# Fitting a minibinder to a DMP19 domain

The binder covers a mostly helical surface of a bacterial DNA mimic protein DMP19 C-terminal domain-containing protein, where aromatic rings lie among acidic side chains and asparagines.

Target: MAQNYPDSFDAVSDRVDSIGFDALSEKEQAIYTIWWLEAEVNNGGFHQYFWNSAGDNAAVALKSLKDIGATQTASLLQQAVNIAFNGKLPESREDRQIQLEIEEESKFEKLGELDFEFYEYSENFYELLDDYVAE

Starting binder, 75 residues: ETKLELLKKHFFYPKNRATRGRFLTPEEVELQSRMAKAESVEEFIELALEWSKLDPRIRDVLIKAYEEAEEILAQ

In silico complex, binder last:
Amino acid sequence: MAQNYPDSFDAVSDRVDSIGFDALSEKEQAIYTIWWLEAEVNNGGFHQYFWNSAGDNAAVALKSLKDIGATQTASLLQQAVNIAFNGKLPESREDRQIQLEIEEESKFEKLGELDFEFYEYSENFYELLDDYVAE
Amino acid sequence: ETKLELLKKHFFYPKNRATRGRFLTPEEVELQSRMAKAESVEEFIELALEWSKLDPRIRDVLIKAYEEAEEILAQ
Repeated sequence: MAQNYPDSFDAVSDRVDSIGFDALSEKEQAIYTIWWLEAEVNNGGFHQYFWNSAGDNAAVALKSLKDIGATQTASLLQQAVNIAFNGKLPESREDRQIQLEIEEESKFEKLGELDFEFYEYSENFYELLDDYVAE
Repeated sequence: ETKLELLKKHFFYPKNRATRGRFLTPEEVELQSRMAKAESVEEFIELALEWSKLDPRIRDVLIKAYEEAEEILAQ
């Protein structure tokens, strides 16, 4: 197991409920946003990730992946933002959903190729996250 | 496109996947990863059947993906 996944995320998630996401440290934001990215993409792909609330923090997830050195996973997320939103994340969840519906079948197909790469787990980003958090 | 590539494409297409209102368990994530990396149709099907023991809806997704792949190759 590359990280203390249940304990670390559960504690951070409780802190989001009590003090809000923006009050989290950078390490806590990395734990939180990467957990949600993994959960949503494995369940329903990058399209589901962007459609649901986890996508509200996609910019922070991208920064967190770069900060921990998960460059391959960060590249997948950046490519997904390029496909879904022409490289510019909308300011609201509603706007993300509207844009995802534009050329939706093409976006499903192209995002699906990135989902496939994500599912291969070629980069051990949880080990990178554990190292980052321990520093 | 090969039969294996078509199987993977249709099996992993989000609209074809079972939606269960829960996230995948670690064991299911591992099976999914092994399926993404499978190098033969036989290996892919065996892994999907193993996953179907955890979630029988996976068998239906596999059958649909197989039928889609066969239809495309027949054209």

All structures and binding verdicts here come from computation, not experiment. Each mutant is built on the running best and compared with it. Swaps are always in the binder.

## The first two helices and their connecting loop

The first mutant swaps Y to H at position 13 and A to Y at 36. Y13 hydrogen-bonds to target E105 and touches F108, while A36 rests against target F116 and Y119. Is this a stronger binder?

Prediction: No, far weaker. No reliable pose emerges. Tyrosine may crowd the space alanine filled, but either swap could be responsible.

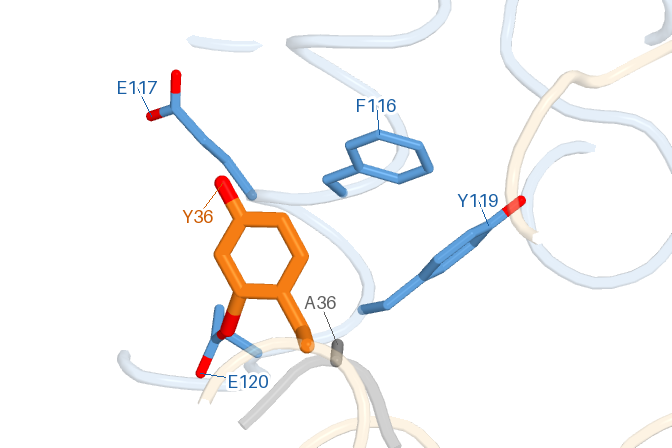
A to Y at position 36 near target F116, Y119 and E120, with the old side chain gray, the new one orange and target residues blue. Each close-up shows one of several predicted models, with close polar atoms joined by dashes; some don't hold up in repeat predictions, and the text doesn't count them.

Next come E to P at position 1, F to Y at 23 and A to V at 69. Only F23, in the loop, has steady contacts, with target W35, W36, A39, E40 and N43. Does this leave binding unchanged?

Prediction: No, binding goes up, and all three swaps carry forward. Y23 keeps those neighbours except W35 and hydrogen-bonds to target E40. The pose shifts, and binder K15 gains hydrogen bonds to target Y119 and the N42 backbone. The new hydroxyl may help, though its effect is not isolated.

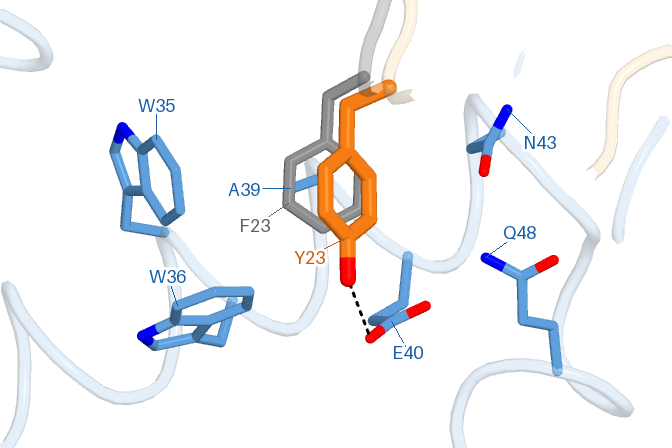
F to Y at position 23, beside target W36, A39, E40 and N43.

Now take Q to E at position 32, in helix 2. Q32 hydrogen-bonds to both backbone and side chain of target N42 and leans on Y119. Keep or toss?

Prediction: Toss; binding worsens sharply. E32 touches both residues but loses both hydrogen bonds. Glutamate cannot donate hydrogen bonds as glutamine does, and its charge probably suits this acidic surface poorly.

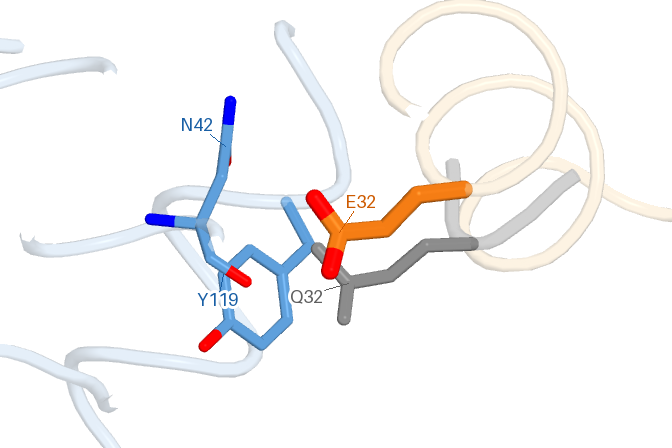
Q to E at position 32, beside target N42 and Y119.

Consider Y to E at position 13, R to I at 22 and L to F at 24. Y13 now touches target E109, the R22 backbone hydrogen-bonds to target N43, and L24 lies against target N42 and N43. How would you characterise the outcome?

Prediction: Greatly impaired binding. The pose shifts, E13 has no stable partner, I22 only grazes target N43, and F24 retains just N42. Repulsion between E13 and the target's glutamates may contribute.

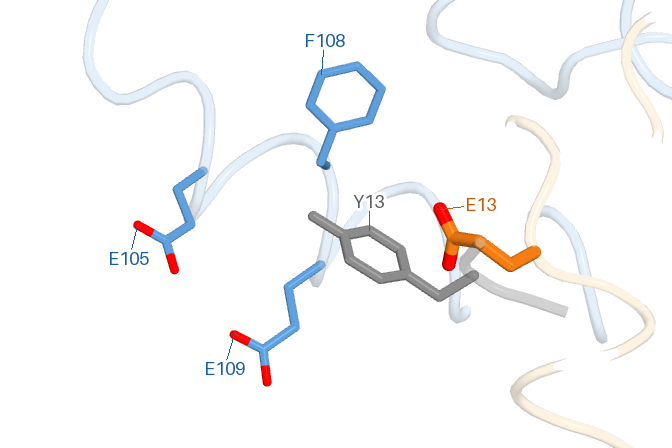
Y to E at position 13, near target E105, F108 and E109.

Another mutant swaps Y to Q at position 23, Q to F at 32 and S to K at 33. The original residues hydrogen-bond to target E40, N42 and the Y119 backbone, respectively. Is the combination beneficial?

Prediction: No, it is highly detrimental. The binder finds no dependable placement, perhaps because three anchoring points change together.

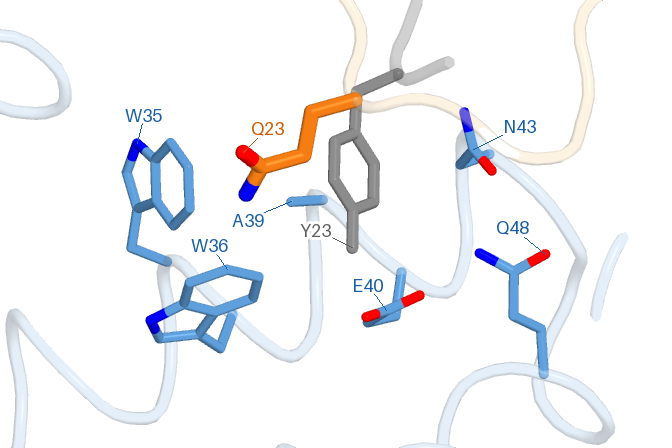
Y to Q at position 23, near target W36, A39, E40 and N43.

## Helices 3 and 4

Try A to G at position 48, in helix 3, with R to S at 57, in helix 4. Neither residue steadily touches the target. Is the mutant stronger or weaker than the running best?

Prediction: Much weaker. The new residues also lack steady contacts, so the interface offers no explanation. Glycine's flexibility may destabilise helix 3.

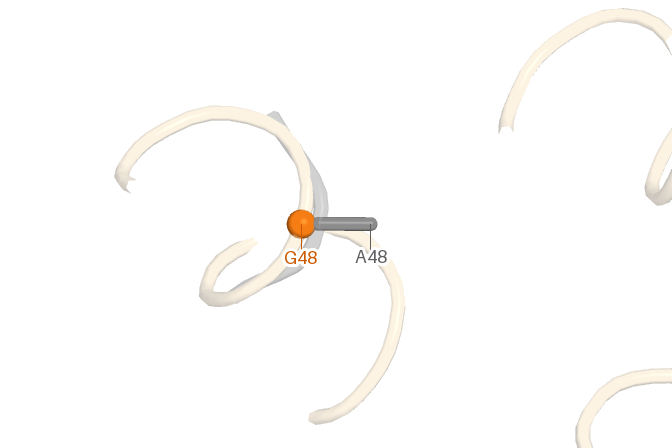
A to G at position 48, with no target residue close enough to draw.

## Around target N42, F108 and F116

Back in helix 2, swap V to I at position 29 and Q to R at 32. V29 sits against target N42 and Y121, and Q32 hydrogen-bonds to that same asparagine. Is this a stronger binder?

Prediction: No, much weaker. Its position on the target becomes uncertain. Both replacements are larger and may overfill the space around target N42.

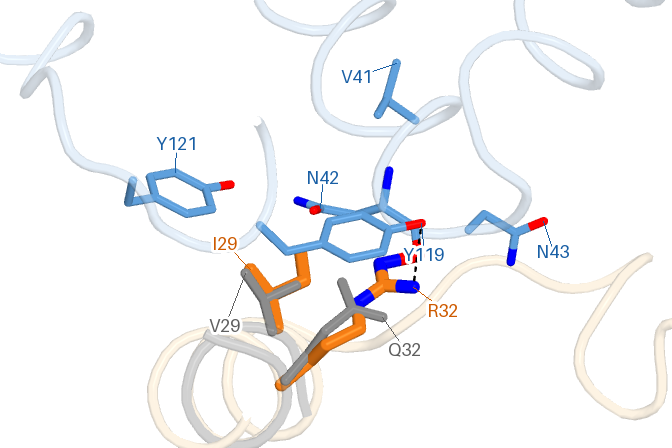
Q to R at position 32 and V to I at 29, near target N42, Y119 and Y121.

Take Y to K at position 13, where the ring rests on target E109. Does binding stay unchanged?

Prediction: No, it falls steeply. K13 makes no lasting contact, the pose moves, and binder K15 loses its hydrogen bonds to target N42 and Y119. The ring seems to position helix 1 in a way that an opposite charge cannot.

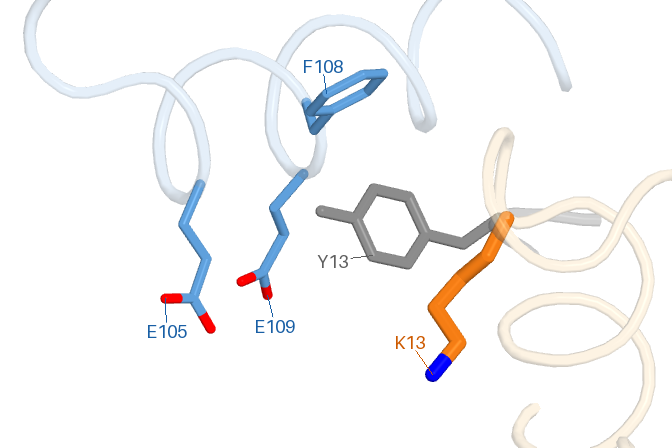
Y to K at position 13, near target E105, F108 and E109.

Earlier in helix 1, K8 lies against target F116. K to I at position 8: keep or toss?

Prediction: Toss; binding worsens. I8 still touches target F116, but binder K15 loses its hydrogen bond to target Y119. Lysine's reach or charge may suit this spot better than a branched hydrocarbon.

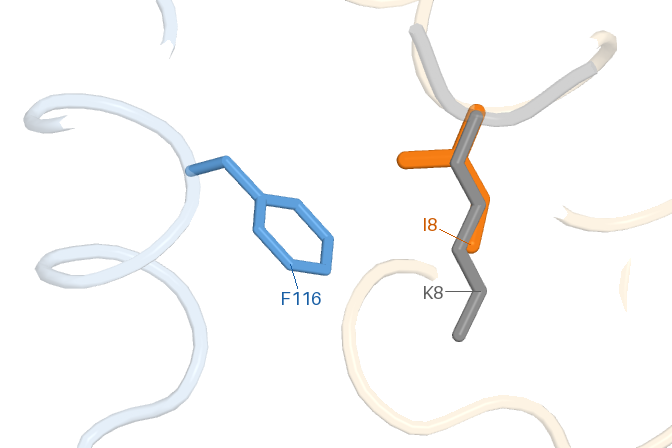
K to I at position 8, beside target F116.

Now pair L to M at position 24 with Q to I at 32. L24 touches target N42 and N43, while Q32 supplies its hydrogen bonds to N42. What is the binding outcome?

Prediction: Severely impaired binding. M24 preserves leucine's contacts, but I32 touches only target Y119. The missing hydrogen bonds are the likelier cause.

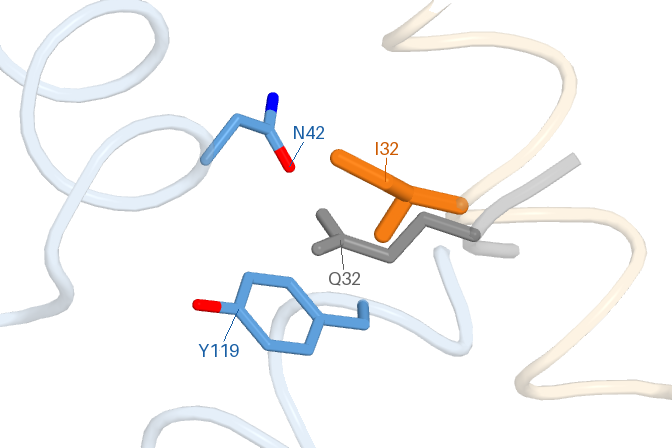
Q to I at position 32, beside target N42 and Y119.

## From helix 1 through the loop to helix 2

This mutant swaps P to A at position 14, in helix 1, and A to V at 18, in the loop. Neither has a steady target partner in the running best. Is the pair beneficial?

Prediction: Yes, and both swaps carry forward. Neither new residue gains a steady contact, but binder K15 replaces T19 in hydrogen-bonding to the target's N43 backbone. A subtle change in backbone shape could explain the gain.

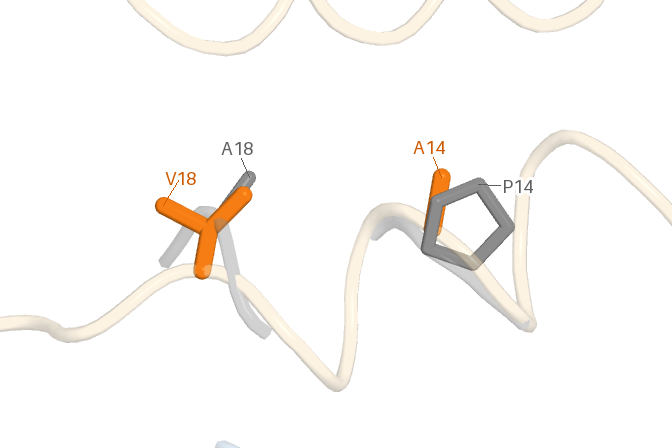
P to A at position 14 and A to V at 18, with no target residue close enough to draw.

Next are K to I at position 8, R to W at 17 and Y to Q at 23. K8 touches target F116, R17 forms a salt bridge with target E105 and touches F108, and Y23 covers the patch around target W36 and E40. Stronger or weaker than the running best?

Prediction: Far weaker. I8 and W17 keep their aromatic partners, but the salt bridge disappears and Q23 reaches only target W35. Each swap may contribute.

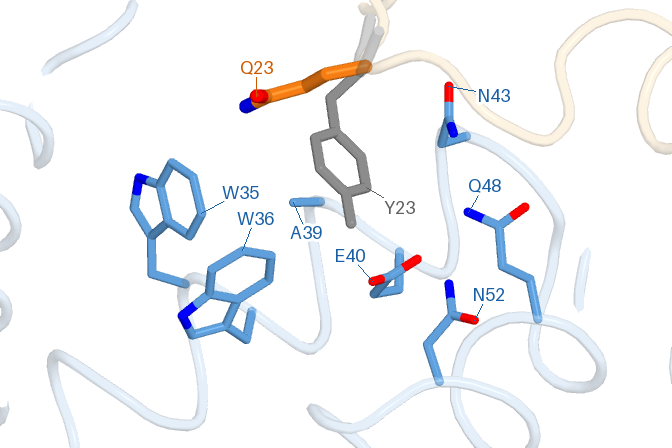
Y to Q at position 23, near target W35, W36, E40 and N43.

Consider R to H at position 22 with Q to V at 32. The R22 backbone hydrogen-bonds to target N43, and Q32 to target N42. Is this a stronger binder?

Prediction: No, considerably weaker. H22 only brushes target N43, and V32 retains just Y119. Loosening the hold on both asparagines probably accounts for the drop.

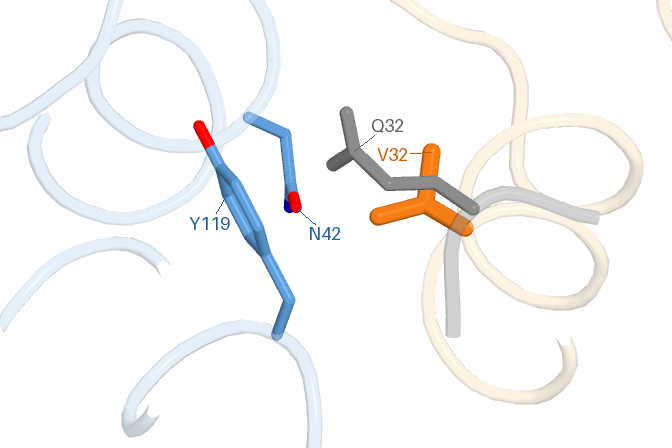
Q to V at position 32, beside target N42 and Y119.

Try Y to V at position 23 with Q to E at 32, replacing the ring on target W36 and the amide bonded to target N42. Is binding unchanged?

Prediction: No, it drops heavily. No convincing pose is found. E32 was already damaging alone, so valine's share is unclear.

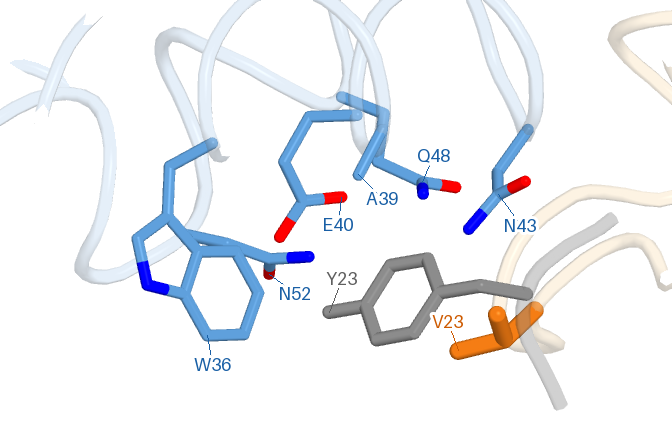
Y to V at position 23, near target W36, A39, E40 and N43.

Now swap K to E at position 15 and L to W at 24. K15 hydrogen-bonds to the backbone of target N42 and N43, and L24 touches that N42. Keep or toss?

Prediction: Toss; binding is far worse. The complex has no trustworthy arrangement. Glutamate cannot donate to backbone carbonyls, and tryptophan may be too bulky.

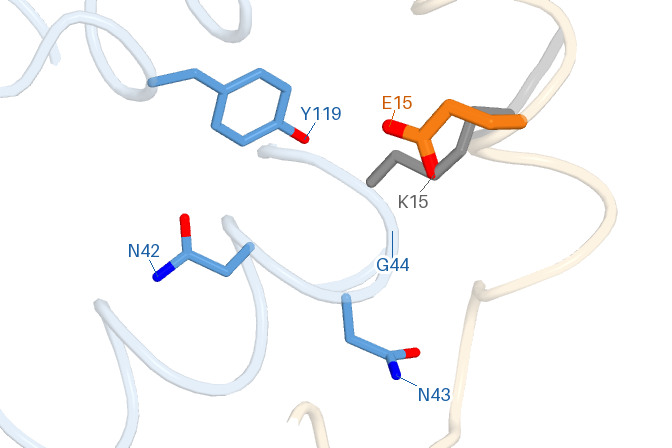
K to E at position 15, laid onto the earlier design's pose, near target N42, N43, G44 and Y119.

Within the loop, take R to Q at position 20, Y to F at 23 and L to I at 24. R20 grazes target N43, Y23 hydrogen-bonds to target E40, and L24 touches target N42. How would you characterise the outcome?

Prediction: Essentially unchanged binding, so the running best stays. Q20 has no steady contact, and F23 loses the hydrogen bond but still covers target W36, E40 and N43. I24 adds a backbone hydrogen bond to target N43. The hydroxyl appears dispensable here, though I24 may compensate.

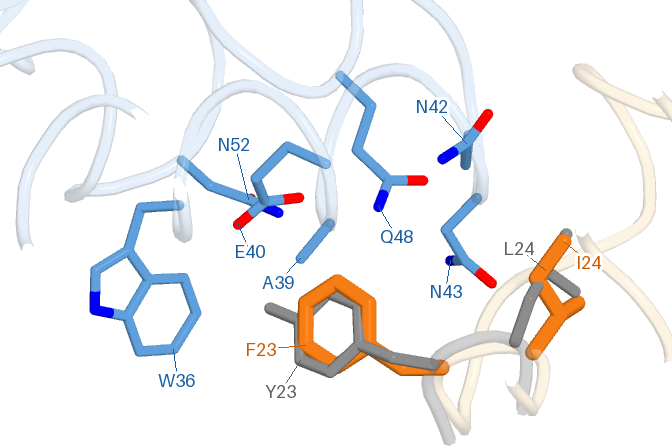
Y to F at position 23 and L to I at 24, near target W36, E40, N42 and N43.

## Helix 4

Take R to S at position 57 alone, a site without steady target contact. Is it beneficial?

Prediction: Yes, and it carries forward. S57 also makes no steady contact, leaving the gain unexplained. This points to G48 as the earlier pair's problem, although the backgrounds differ.

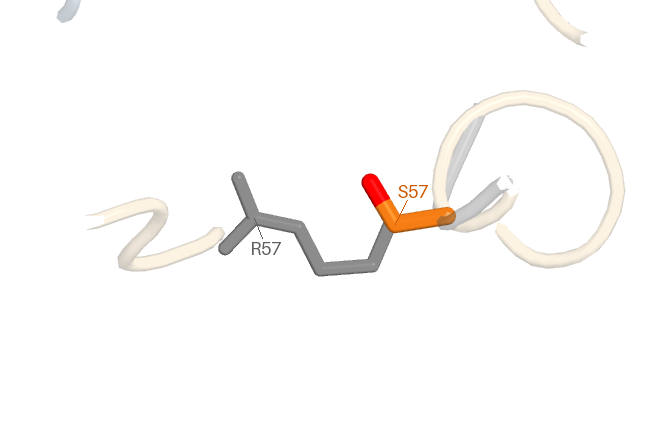
R to S at position 57, with no target residue close enough to draw.

## What this target wants

The overall best carries P1, A14, V18, Y23, S57 and V69. It is predicted to bind far better than the start, with a confidently modelled interface.

Final binder: PTKLELLKKHFFYAKNRVTRGRYLTPEEVELQSRMAKAESVEEFIELALEWSKLDPSIRDVLIKAYEEVEEILAQ

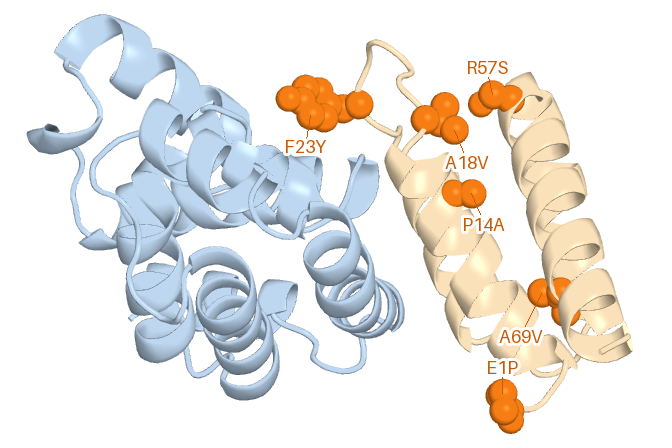
The final complex, with the target pale blue, the binder pale orange and side chains that differ from the start as orange spheres.

The predictions favor hydrogen bonds to target N42 and N43, supplied by binder Q32, K15 and the loop backbone. Glutamine at 32 stands out, since every mutant replacing it fares far worse. They also favor aromatic rings at binder position 23, over target W36 and E40, and at 13, against target F108 and E109, with a medium-sized aliphatic residue at 24. Binder K8, F12 and the small A36 cover target F116, and the latter two also meet Y119, though F12 is never varied.

The models argue against glutamate at 32, lysine at 13 and isoleucine at 8. Less directly, they discourage glutamate at 13 or 15, extra bulk at 24 or 36, and glycine at 48. Positions without target contacts deserve attention too, as they can move predicted binding in either direction.